Our starting design is an antibody Fv that sits across a largely helical surface of its target, cytochrome b-c1 complex subunit 6 from Metastrongylidae.

Here is the target: MPPKKDSKPKKESAEGGGDQLQQWRERCADKAADLKNILEECNERVRSRKKTGETCAQEMLDYVKKIDECAVKKAFAELR

And the starting design: VH: DVKLQESGGGSVKLGGSLKLSCVVSGFTFSGLGESWVRQTPEKRLELVAVIFVTLDMEYYPDNVKGRFTISRDNAENTLYLQMSSLKSEDTALYYCARLDPKDKVIAYWGQGTSVTVSS VL: DIQLTQSPASLAVSLGQRATISCRASQSVVYRGRKLLHWYQHKPGQPPKLLIKYASTLASGVPARFSGSGSGTDFTLNIHPVEEEDTATYYCQHQLQLPFTFGGGTKLEIK

Computed backbone of the complex, before any changes:
């Protein structure tokens, strides 16, 4: 019989081990929705003011931190 | 326990290219700002690239934008800096550096790799 | 870019005395109550080492003889009492916006 064509590509293979953390980052994005909104509000404010140099660095770092905390926790739990 | 080790530095002629590597060991699962910081011969410290893997975003200051590219190989836990169109002002000691995820402050640095750009 | 100006550029301090290093930013680096100013120690042949985060909080393993203060545009690093191993260049760094920039450095020598 040929290999099953309906394999579960969403179940990442072992050769994609580093992708497990990135998959959890994608799943964890919803847990940081409030911080994403804050980041987007900051981005809109910066764009509308036409200021040079200003960025939303702190909002970006807060958002990424929240995602990574969730993703690392989930990925570590799966390795147990 | 986090260790960063740069490599790939050397001498290169004006207009040349060079690719730096930084292997990260120890704490390996942070997507917070991983960066390259250089120390000039005048002892100034300058950020030259940052990558935020979680956002799929990179930042470059104007003096290197279009010439430098930061990238990450997650499988090898390695950060890269591809430099092209090199100028004499790019002569420096290049550090890779990472933010501590708890503090969001640059806290982990490698030993640096030296780049000399000569005519 | 936000410019950080350190003073003095160098100083020599007797063993056991106080060293005071200033950092002035071209604009406030306080954002929503956070003082986004950090201090690093850099000894030749070693990578930079984080000393003070968020103006006044000691990084892990840093001796209590280091302290930081300030707000807005004006920040200070104090070392008291100064010891032999404190010979280094000290840099302030801000994190308000990209690029994160560093002060020009202050070289401390023990006389």
């Amino acid at each position: 019989m040929p290999p099953k064509k309906d394999s579960k590509p969403k179940k990442e293979s072992a050769e994609g081990g580093g992708d497990q953390l990135q998959q959890w980052r994608e799943r964890c994005a919803d847990k940081a929705a409030d911080l994403k909104n804050i980041l987007e509000e900051c981005n809109e404010r910066v764009r509308s003011r036409k200021k040079t140099g200003e960025t939303c660095a702190q909002e970006m770092l807060d958002y990424v931190k929240k995602i990574d905390e969730c993703a690392v926790k989930k990925a570590f739990a799966e390795l147990r | 326990d986090v260790k960063l080790q740069e490599s790939g530095g050397g001498s290169v002629k004006l207009g040349g290219s060079l690719k730096l590597s930084c292997v990260v060991s120890g704490f390996t699962f942070s997507g917070l700002g991983e960066s390259w910081v250089r120390q000039t011969p005048e002892k100034r410290l300058e950020l030259v690239a940052v990558i935020f893997v979680t956002l799929d975003m990179e930042y470059y200051p104007d003096n290197v934008k279009g010439r430098f590219t930061i990238s990450r190989d997650n499988a090898e836990n390695t950060l890269y800096l591809q430099m092209s169109s090199l100028k004499s002002e790019d002569t420096a000691l290049y550090y890779c550096a990472r933010l501590d995820p708890k503090d969001k402050v640059i806290a982990y640095w490698g030993q640096g790799t030296s780049v000399t750009v000569s005519s | 870019d936000i410019q950080l100006t350190q003073s003095p550029a160098s100083l020599a301090v007797s063993l056991g005395q106080r060293a005071t290093i200033s950092c002035r930013a071209s604009q406030s680096v306080v954002y929503r109550g956070r003082k986004l100013l950090h201090w690093y120690q850099h000894k030749p042949g070693q990578p930079p080492k984080l000393l003070i985060k968020y103006a006044s909080t000691l990084a892990s393993g840093v001796p209590a003889r280091f302290s930081g203060s300030g707000s807005g545009t004006d920040f200070t690093l104090n070392i008291h009492p100064v010891e032999e191993e404190d010979t280094a260049t000290y840099y302030c760094q801000h994190q308000l916006q990209l690029p994160f920039t560093f002060g020009g450095g202050t070289k401390l020598e023990i006389k």

Every structure and binding verdict here comes from computation, not experiment. Binder residues carry H: or L: for the heavy or light chain, numbered sequentially along each, and target residues have no prefix.

H:Phe52, H:Leu55 and H:Met57 together cover a hydrophobic patch made of Met60, Leu61, Tyr63 and Val64. Beside it, H:Thr54 hydrogen-bonds to Arg25 and Asp68, and H:Lys104 forms a salt bridge with Asp62. The light chain gathers around Gln58 and Glu59 and reaches the loop from Gly53 to Thr55. This design is our first running best.

## Candidate 1

We begin with H:phenylalanine 52 to histidine and L:glutamine 95 to tyrosine. Next to the running best, this variant is predicted to bind far worse. The phenylalanine lay against Met60 and Leu61, and the glutamine's backbone hydrogen-bonded to Gln58. The variant cannot be placed reliably, so we only suspect that polar histidine suits the patch poorly.

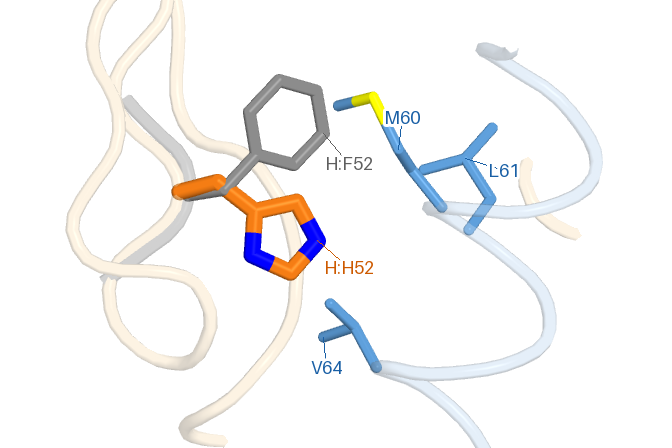
H:phenylalanine 52 to histidine, overlaid on the earlier pose, with the old side chain gray, the new orange, and target Met60, Leu61 and Val64 blue. These views use one predicted model apiece and draw its polar contacts as dashes; the text counts only contacts that most of the models share.

## Candidate 2

With H:valine 53 to leucine and L:phenylalanine 100 to lysine, binding is expected to be strongly disfavoured. The valine only grazed Gln22 and Arg25, while the phenylalanine rested on Ala57. No trustworthy pose emerges, though putting a charge where a ring sat may be costly.

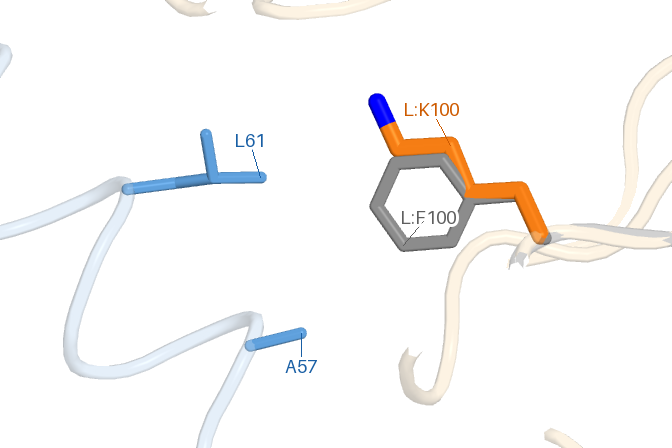
L:phenylalanine 100 to lysine, overlaid on the earlier pose near Ala57 and Leu61.

## Candidate 3

Now take H:proline 101 to leucine. Modelled with the target, it appears to be a stronger binder. Proline hardly reached Lys65, whereas leucine lies against Lys65, Asp68 and Glu69 and makes a backbone hydrogen bond to Lys65. A longer side chain and freer backbone plausibly outweigh the lost packing of L:Leu98 against Thr55. We carry this mutation forward.

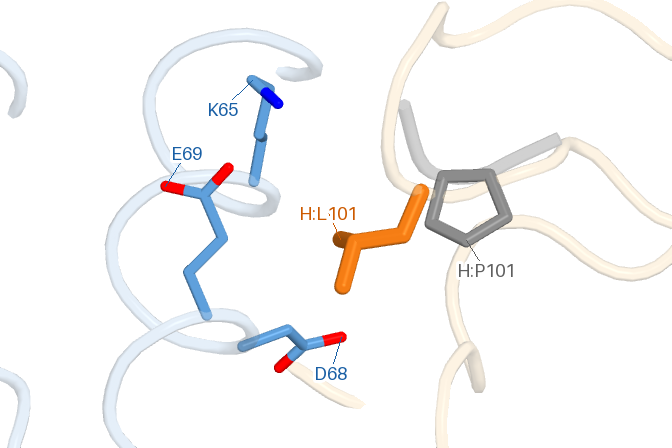
H:proline 101 to leucine, beside Lys65, Asp68 and Glu69.

## Candidate 4

We assess L:tyrosine 31 to tryptophan with L:arginine 32 to leucine, and the binder falls far below the running best in predicted affinity. Both original residues engaged Glu59, by a hydrogen bond and a salt bridge respectively. Depriving that carboxylate of partners may hurt, but we have no dependable pose to check.

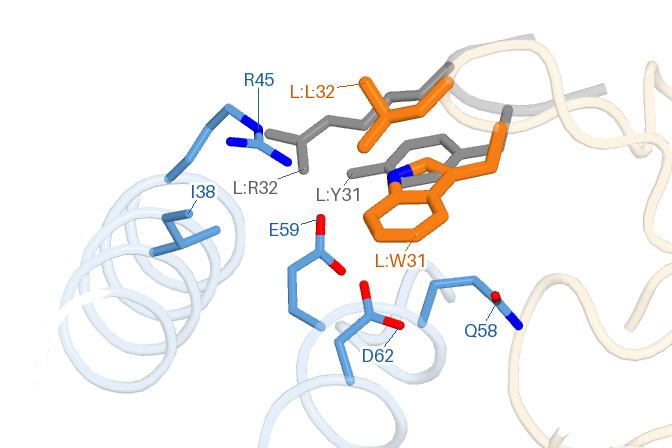
L:tyrosine 31 to tryptophan and L:arginine 32 to leucine, overlaid on the earlier pose near Gln58, Glu59 and Asp62.

## Candidate 5

With H:leucine 32 to isoleucine and H:valine 53 to proline, the complex is predicted to be tighter than with the running best. Isoleucine keeps Val64 and adds Asp68. Proline turns a glancing contact into a backbone hydrogen bond to Gln22, perhaps by fixing the loop's shape. Elsewhere, H:Phe29 gains Leu79 and H:Leu99 loses Leu61. We cannot divide the credit, and both mutations stay.

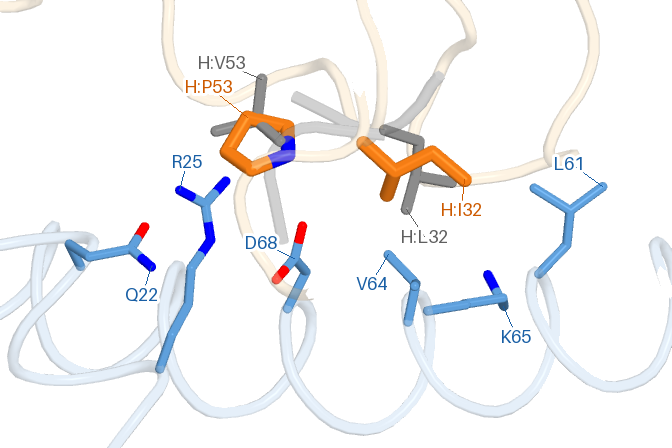
H:leucine 32 to isoleucine and H:valine 53 to proline, with Gln22, Val64 and Asp68.

## Candidate 6

Next come H:proline 53 to isoleucine and H:leucine 55 to phenylalanine. Against the running best, the variant loses heavily on computed affinity. Phenylalanine retains leucine's contacts and even reaches Leu39, but the Gln22 hydrogen bond goes, as does the bridge from L:Arg32 to Glu59. Extra hydrophobic contact is no guarantee of improvement.

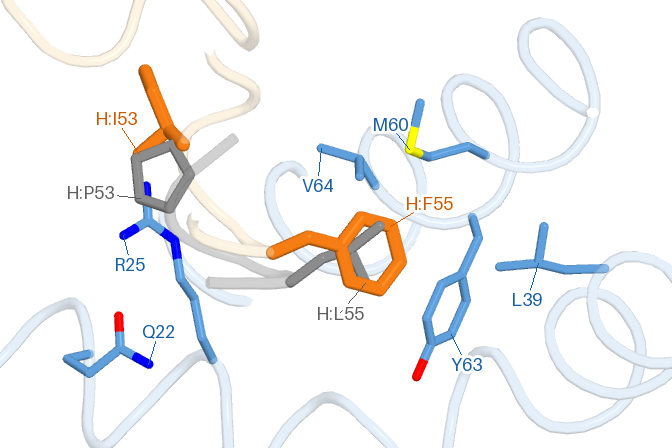
H:leucine 55 to phenylalanine and H:proline 53 to isoleucine, with Gln22, Leu39, Met60 and Tyr63.

## Candidate 7

Here is H:phenylalanine 52 to asparagine, alone. Compared with the running best, it is predicted to bind far worse. The ring covered Met60 and Leu61; asparagine merely brushes Val64. The binder shifts, taking H:Phe29 off Phe76 and Leu79, which suggests that the ring at H:52 anchors the wider interface.

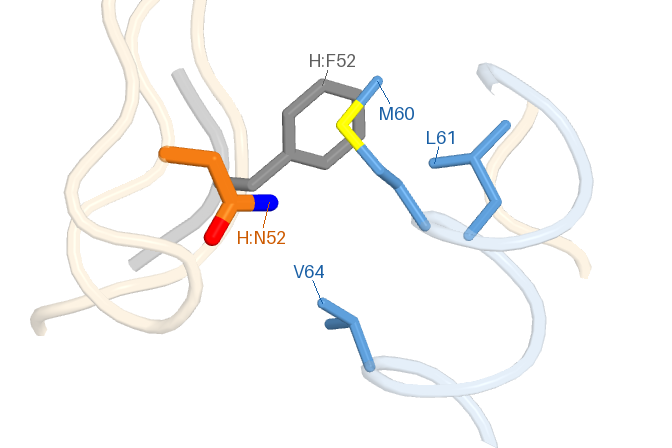
H:phenylalanine 52 to asparagine, facing Met60, Leu61 and Val64.

## Candidate 8

Under H:leucine 55 to serine and L:leucine 36 to phenylalanine, the modelled interaction is heavily disfavoured. H:Leu55 nestled against Met60, Tyr63 and Val64, and L:Leu36 against Gln58. Serine may uncover the patch, or phenylalanine may crowd Gln58; without a reliable pose, we cannot tell.

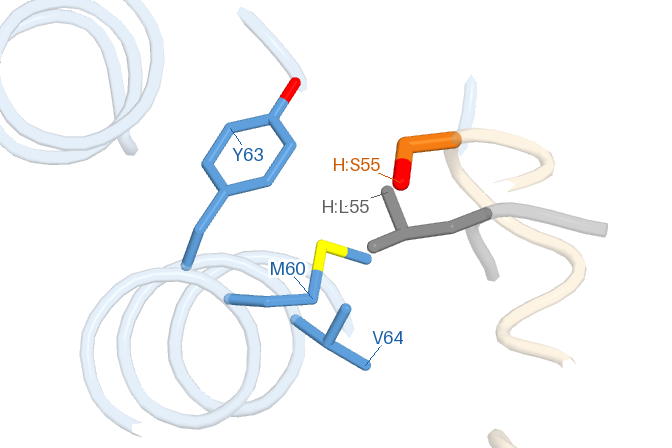
H:leucine 55 to serine, beside Met60, Tyr63 and Val64.

## Candidate 9

Modelled in the complex, L:glutamine 97 to histidine seems to leave binding about the same. Its hydrogen bond moves from the backbone of Gly53 to that of Thr55, and the ring lies along Glu54 and Thr55. L:Phe100 gains Ala57 while L:Arg32 loses its salt bridge. This looks like an even trade, and the glutamine stays.

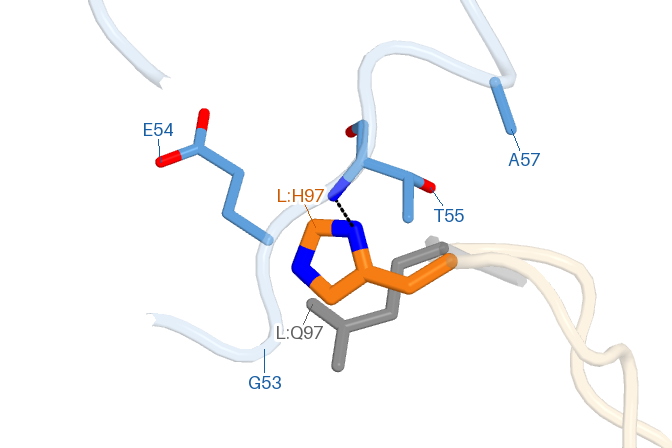
L:glutamine 97 to histidine, along Gly53, Glu54 and Thr55.

## Candidate 10

We assess H:lysine 104 to arginine with L:leucine 98 to asparagine, and the binder is predicted to underperform the running best badly. Asparagine preserves the Thr55 contacts. Arginine, however, pairs with Asp68 instead of Asp62 and sits near the like-charged Arg25. The pose moves, and H:Ile32 loses Val64 and Asp68. Positive charge alone may not be enough here.

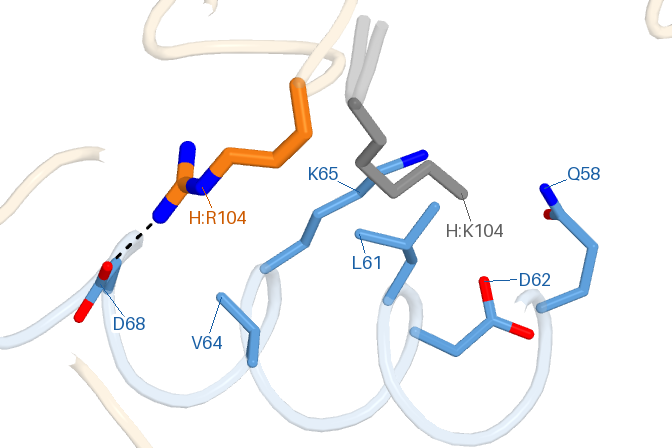
H:lysine 104 to arginine, among Leu61, Asp62, Lys65 and Asp68.

## Candidate 11

With H:threonine 54 to leucine and L:leucine 96 to tyrosine, the complex is expected to be far looser than with the running best. L:96 only skims Ala57 either way. At H:54, leucine keeps the packing but cannot supply threonine's hydrogen bonds to Arg25 and Asp68. That is a plausible cause, although contacts with Glu59 and Gly53 also slip.

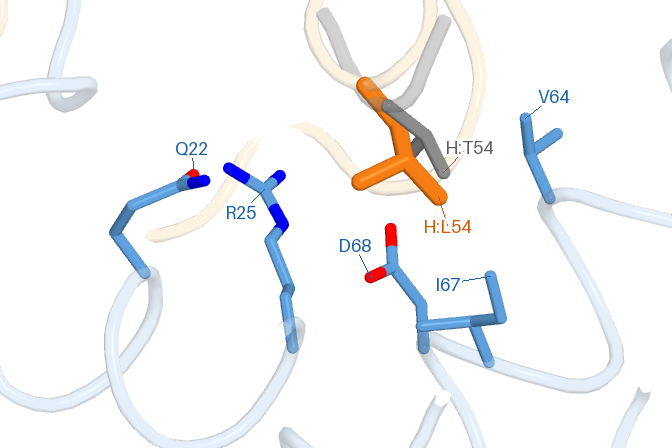
H:threonine 54 to leucine, among Arg25, Val64, Ile67 and Asp68.

## Candidate 12

Now consider L:leucine 36 to aspartate and L:leucine 96 to glutamine. Against the running best, predicted affinity drops sharply. The first leucine leaned on Gln58, and the second scarcely met Ala57. No convincing pose results, but an added acid may be repelled by nearby Glu59 and Asp62.

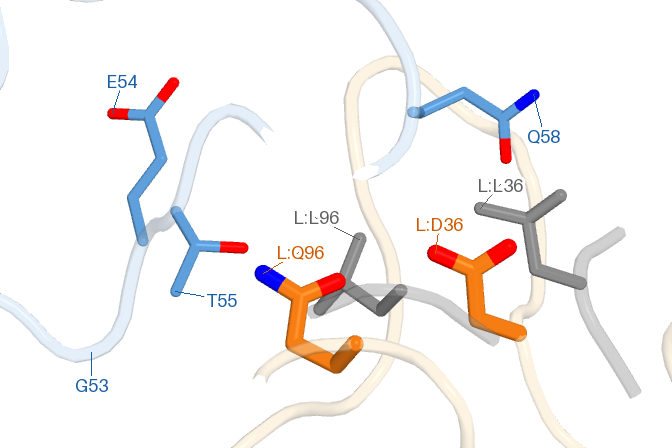
L:leucine 96 to glutamine and L:leucine 36 to aspartate, with Glu54, Thr55 and Gln58.

## Candidate 13

This one combines H:threonine 54 to phenylalanine with L:leucine 98 to asparagine. Next to the running best, it is computed to bind far worse, and its placement is uncertain. Asparagine kept leucine's Thr55 contacts earlier, so suspicion leans toward the bulky ring, which cannot replace threonine's hydrogen bonds.

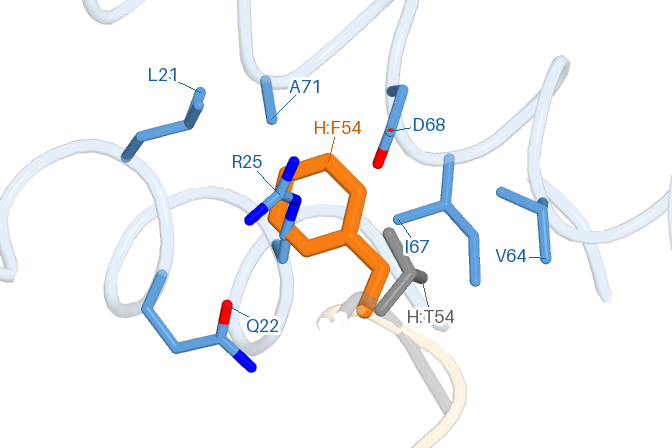
H:threonine 54 to phenylalanine, overlaid on the earlier pose near Arg25, Ile67 and Asp68.

## Candidate 14

Under H:lysine 104 to tryptophan, binding is predicted to be strongly disfavoured. Tryptophan still meets Leu61 and Lys65 but forfeits the Asp62 salt bridge. The binder shifts, with H:Leu101 leaving Lys65 and H:Phe29 leaving Val72. Alongside the arginine result, this suggests that both lysine's charge and its slender shape matter.

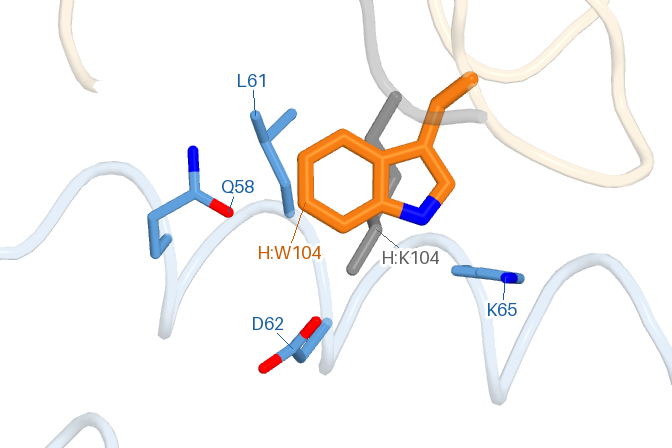
H:lysine 104 to tryptophan, beside Leu61, Asp62 and Lys65.

## Candidate 15

Take H:threonine 54 to glutamine with L:leucine 36 to valine. Modelled with the target, this appears to be a stronger binder. Glutamine gives up the Arg25 hydrogen bond, but keeps the one to Asp68 and adds packing there. Valine holds Gln58 as leucine did. H:Phe29 gains Ala75, while H:Leu101 loses Glu69, L:Arg32 its salt bridge and L:Gln97 its Gly53 hydrogen bond. A longer polar side chain may suit Asp68, though neither mutation is tested alone. Both go forward.

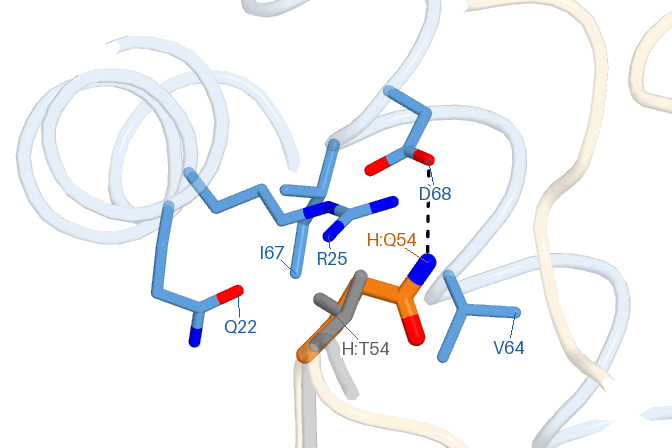
H:threonine 54 to glutamine, among Arg25, Val64, Ile67 and Asp68.

## Candidate 16

We assess H:proline 53 to asparagine with L:leucine 96 to isoleucine, and the binder underperforms the running best in predicted affinity. L:96 remains at the fringe of Ala57 and Gln58. Asparagine loses the Gln22 hydrogen bond, and H:Ile32 and H:Gln54 stop packing against Asp68, again suggesting that proline organises this region.

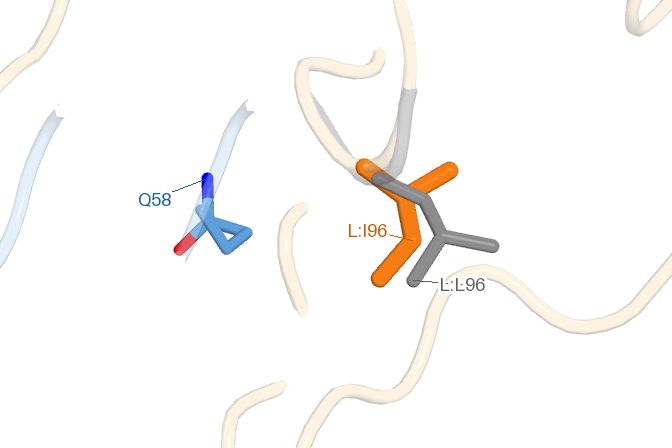
L:leucine 96 to isoleucine, near Gln58.

## Candidate 17

With L:arginine 34 to asparagine, the modelled complex is about as tight as with the running best. Arginine hydrogen-bonded to Gln58 and bridged to Asp62, while asparagine makes no lasting contact. H:Met57 and H:Tyr59 pick up Pro3 and Met1 respectively, but the contacts do not clearly explain the tie. The arginine stays.

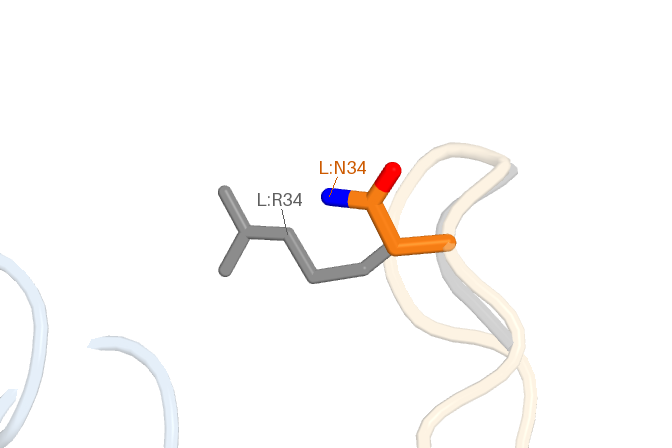
L:arginine 34 to asparagine, with the old binder overlaid on the new pose.

## What this target wants

The best design overall is candidate 15, predicted to bind far better than the start, with a confidently modelled interface. It carries H:Ile32, H:Pro53, H:Gln54, H:Leu101 and L:Val36.

Its sequence is: VH: DVKLQESGGGSVKLGGSLKLSCVVSGFTFSGIGESWVRQTPEKRLELVAVIFPQLDMEYYPDNVKGRFTISRDNAENTLYLQMSSLKSEDTALYYCARLDLKDKVIAYWGQGTSVTVSS VL: DIQLTQSPASLAVSLGQRATISCRASQSVVYRGRKVLHWYQHKPGQPPKLLIKYASTLASGVPARFSGSGSGTDFTLNIHPVEEEDTATYYCQHQLQLPFTFGGGTKLEIK

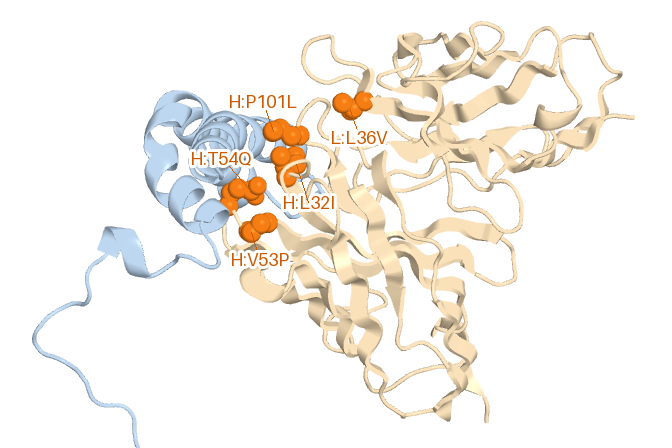
The whole final complex, with the target pale blue, the binder pale orange and the mutated side chains as orange spheres.

The predictions favour a hydrophobic centre, with H:Phe52 over Met60 and Leu61 and H:Leu55 alongside. H:Ile32 and H:Leu101 extend that cover toward Asp68, and H:Phe29 reaches from Val72 to Leu79. Around it, they favour precise polar partners: lysine at H:104 for Asp62, a hydrogen-bond donor such as glutamine at H:54 for Asp68, and proline at H:53 presenting its backbone to Gln22. On the light chain, they favour a modest aliphatic residue at L:36 and keeping L:Tyr31 by Glu59, while L:34 and L:97 show some tolerance.

They argue most clearly against a small polar residue at H:52 or a bulky neutral one at H:104. Less certainly, because those mutations come in pairs, they also warn against nonpolar side chains at H:54, replacing H:Pro53, and new charges at L:36 or L:100.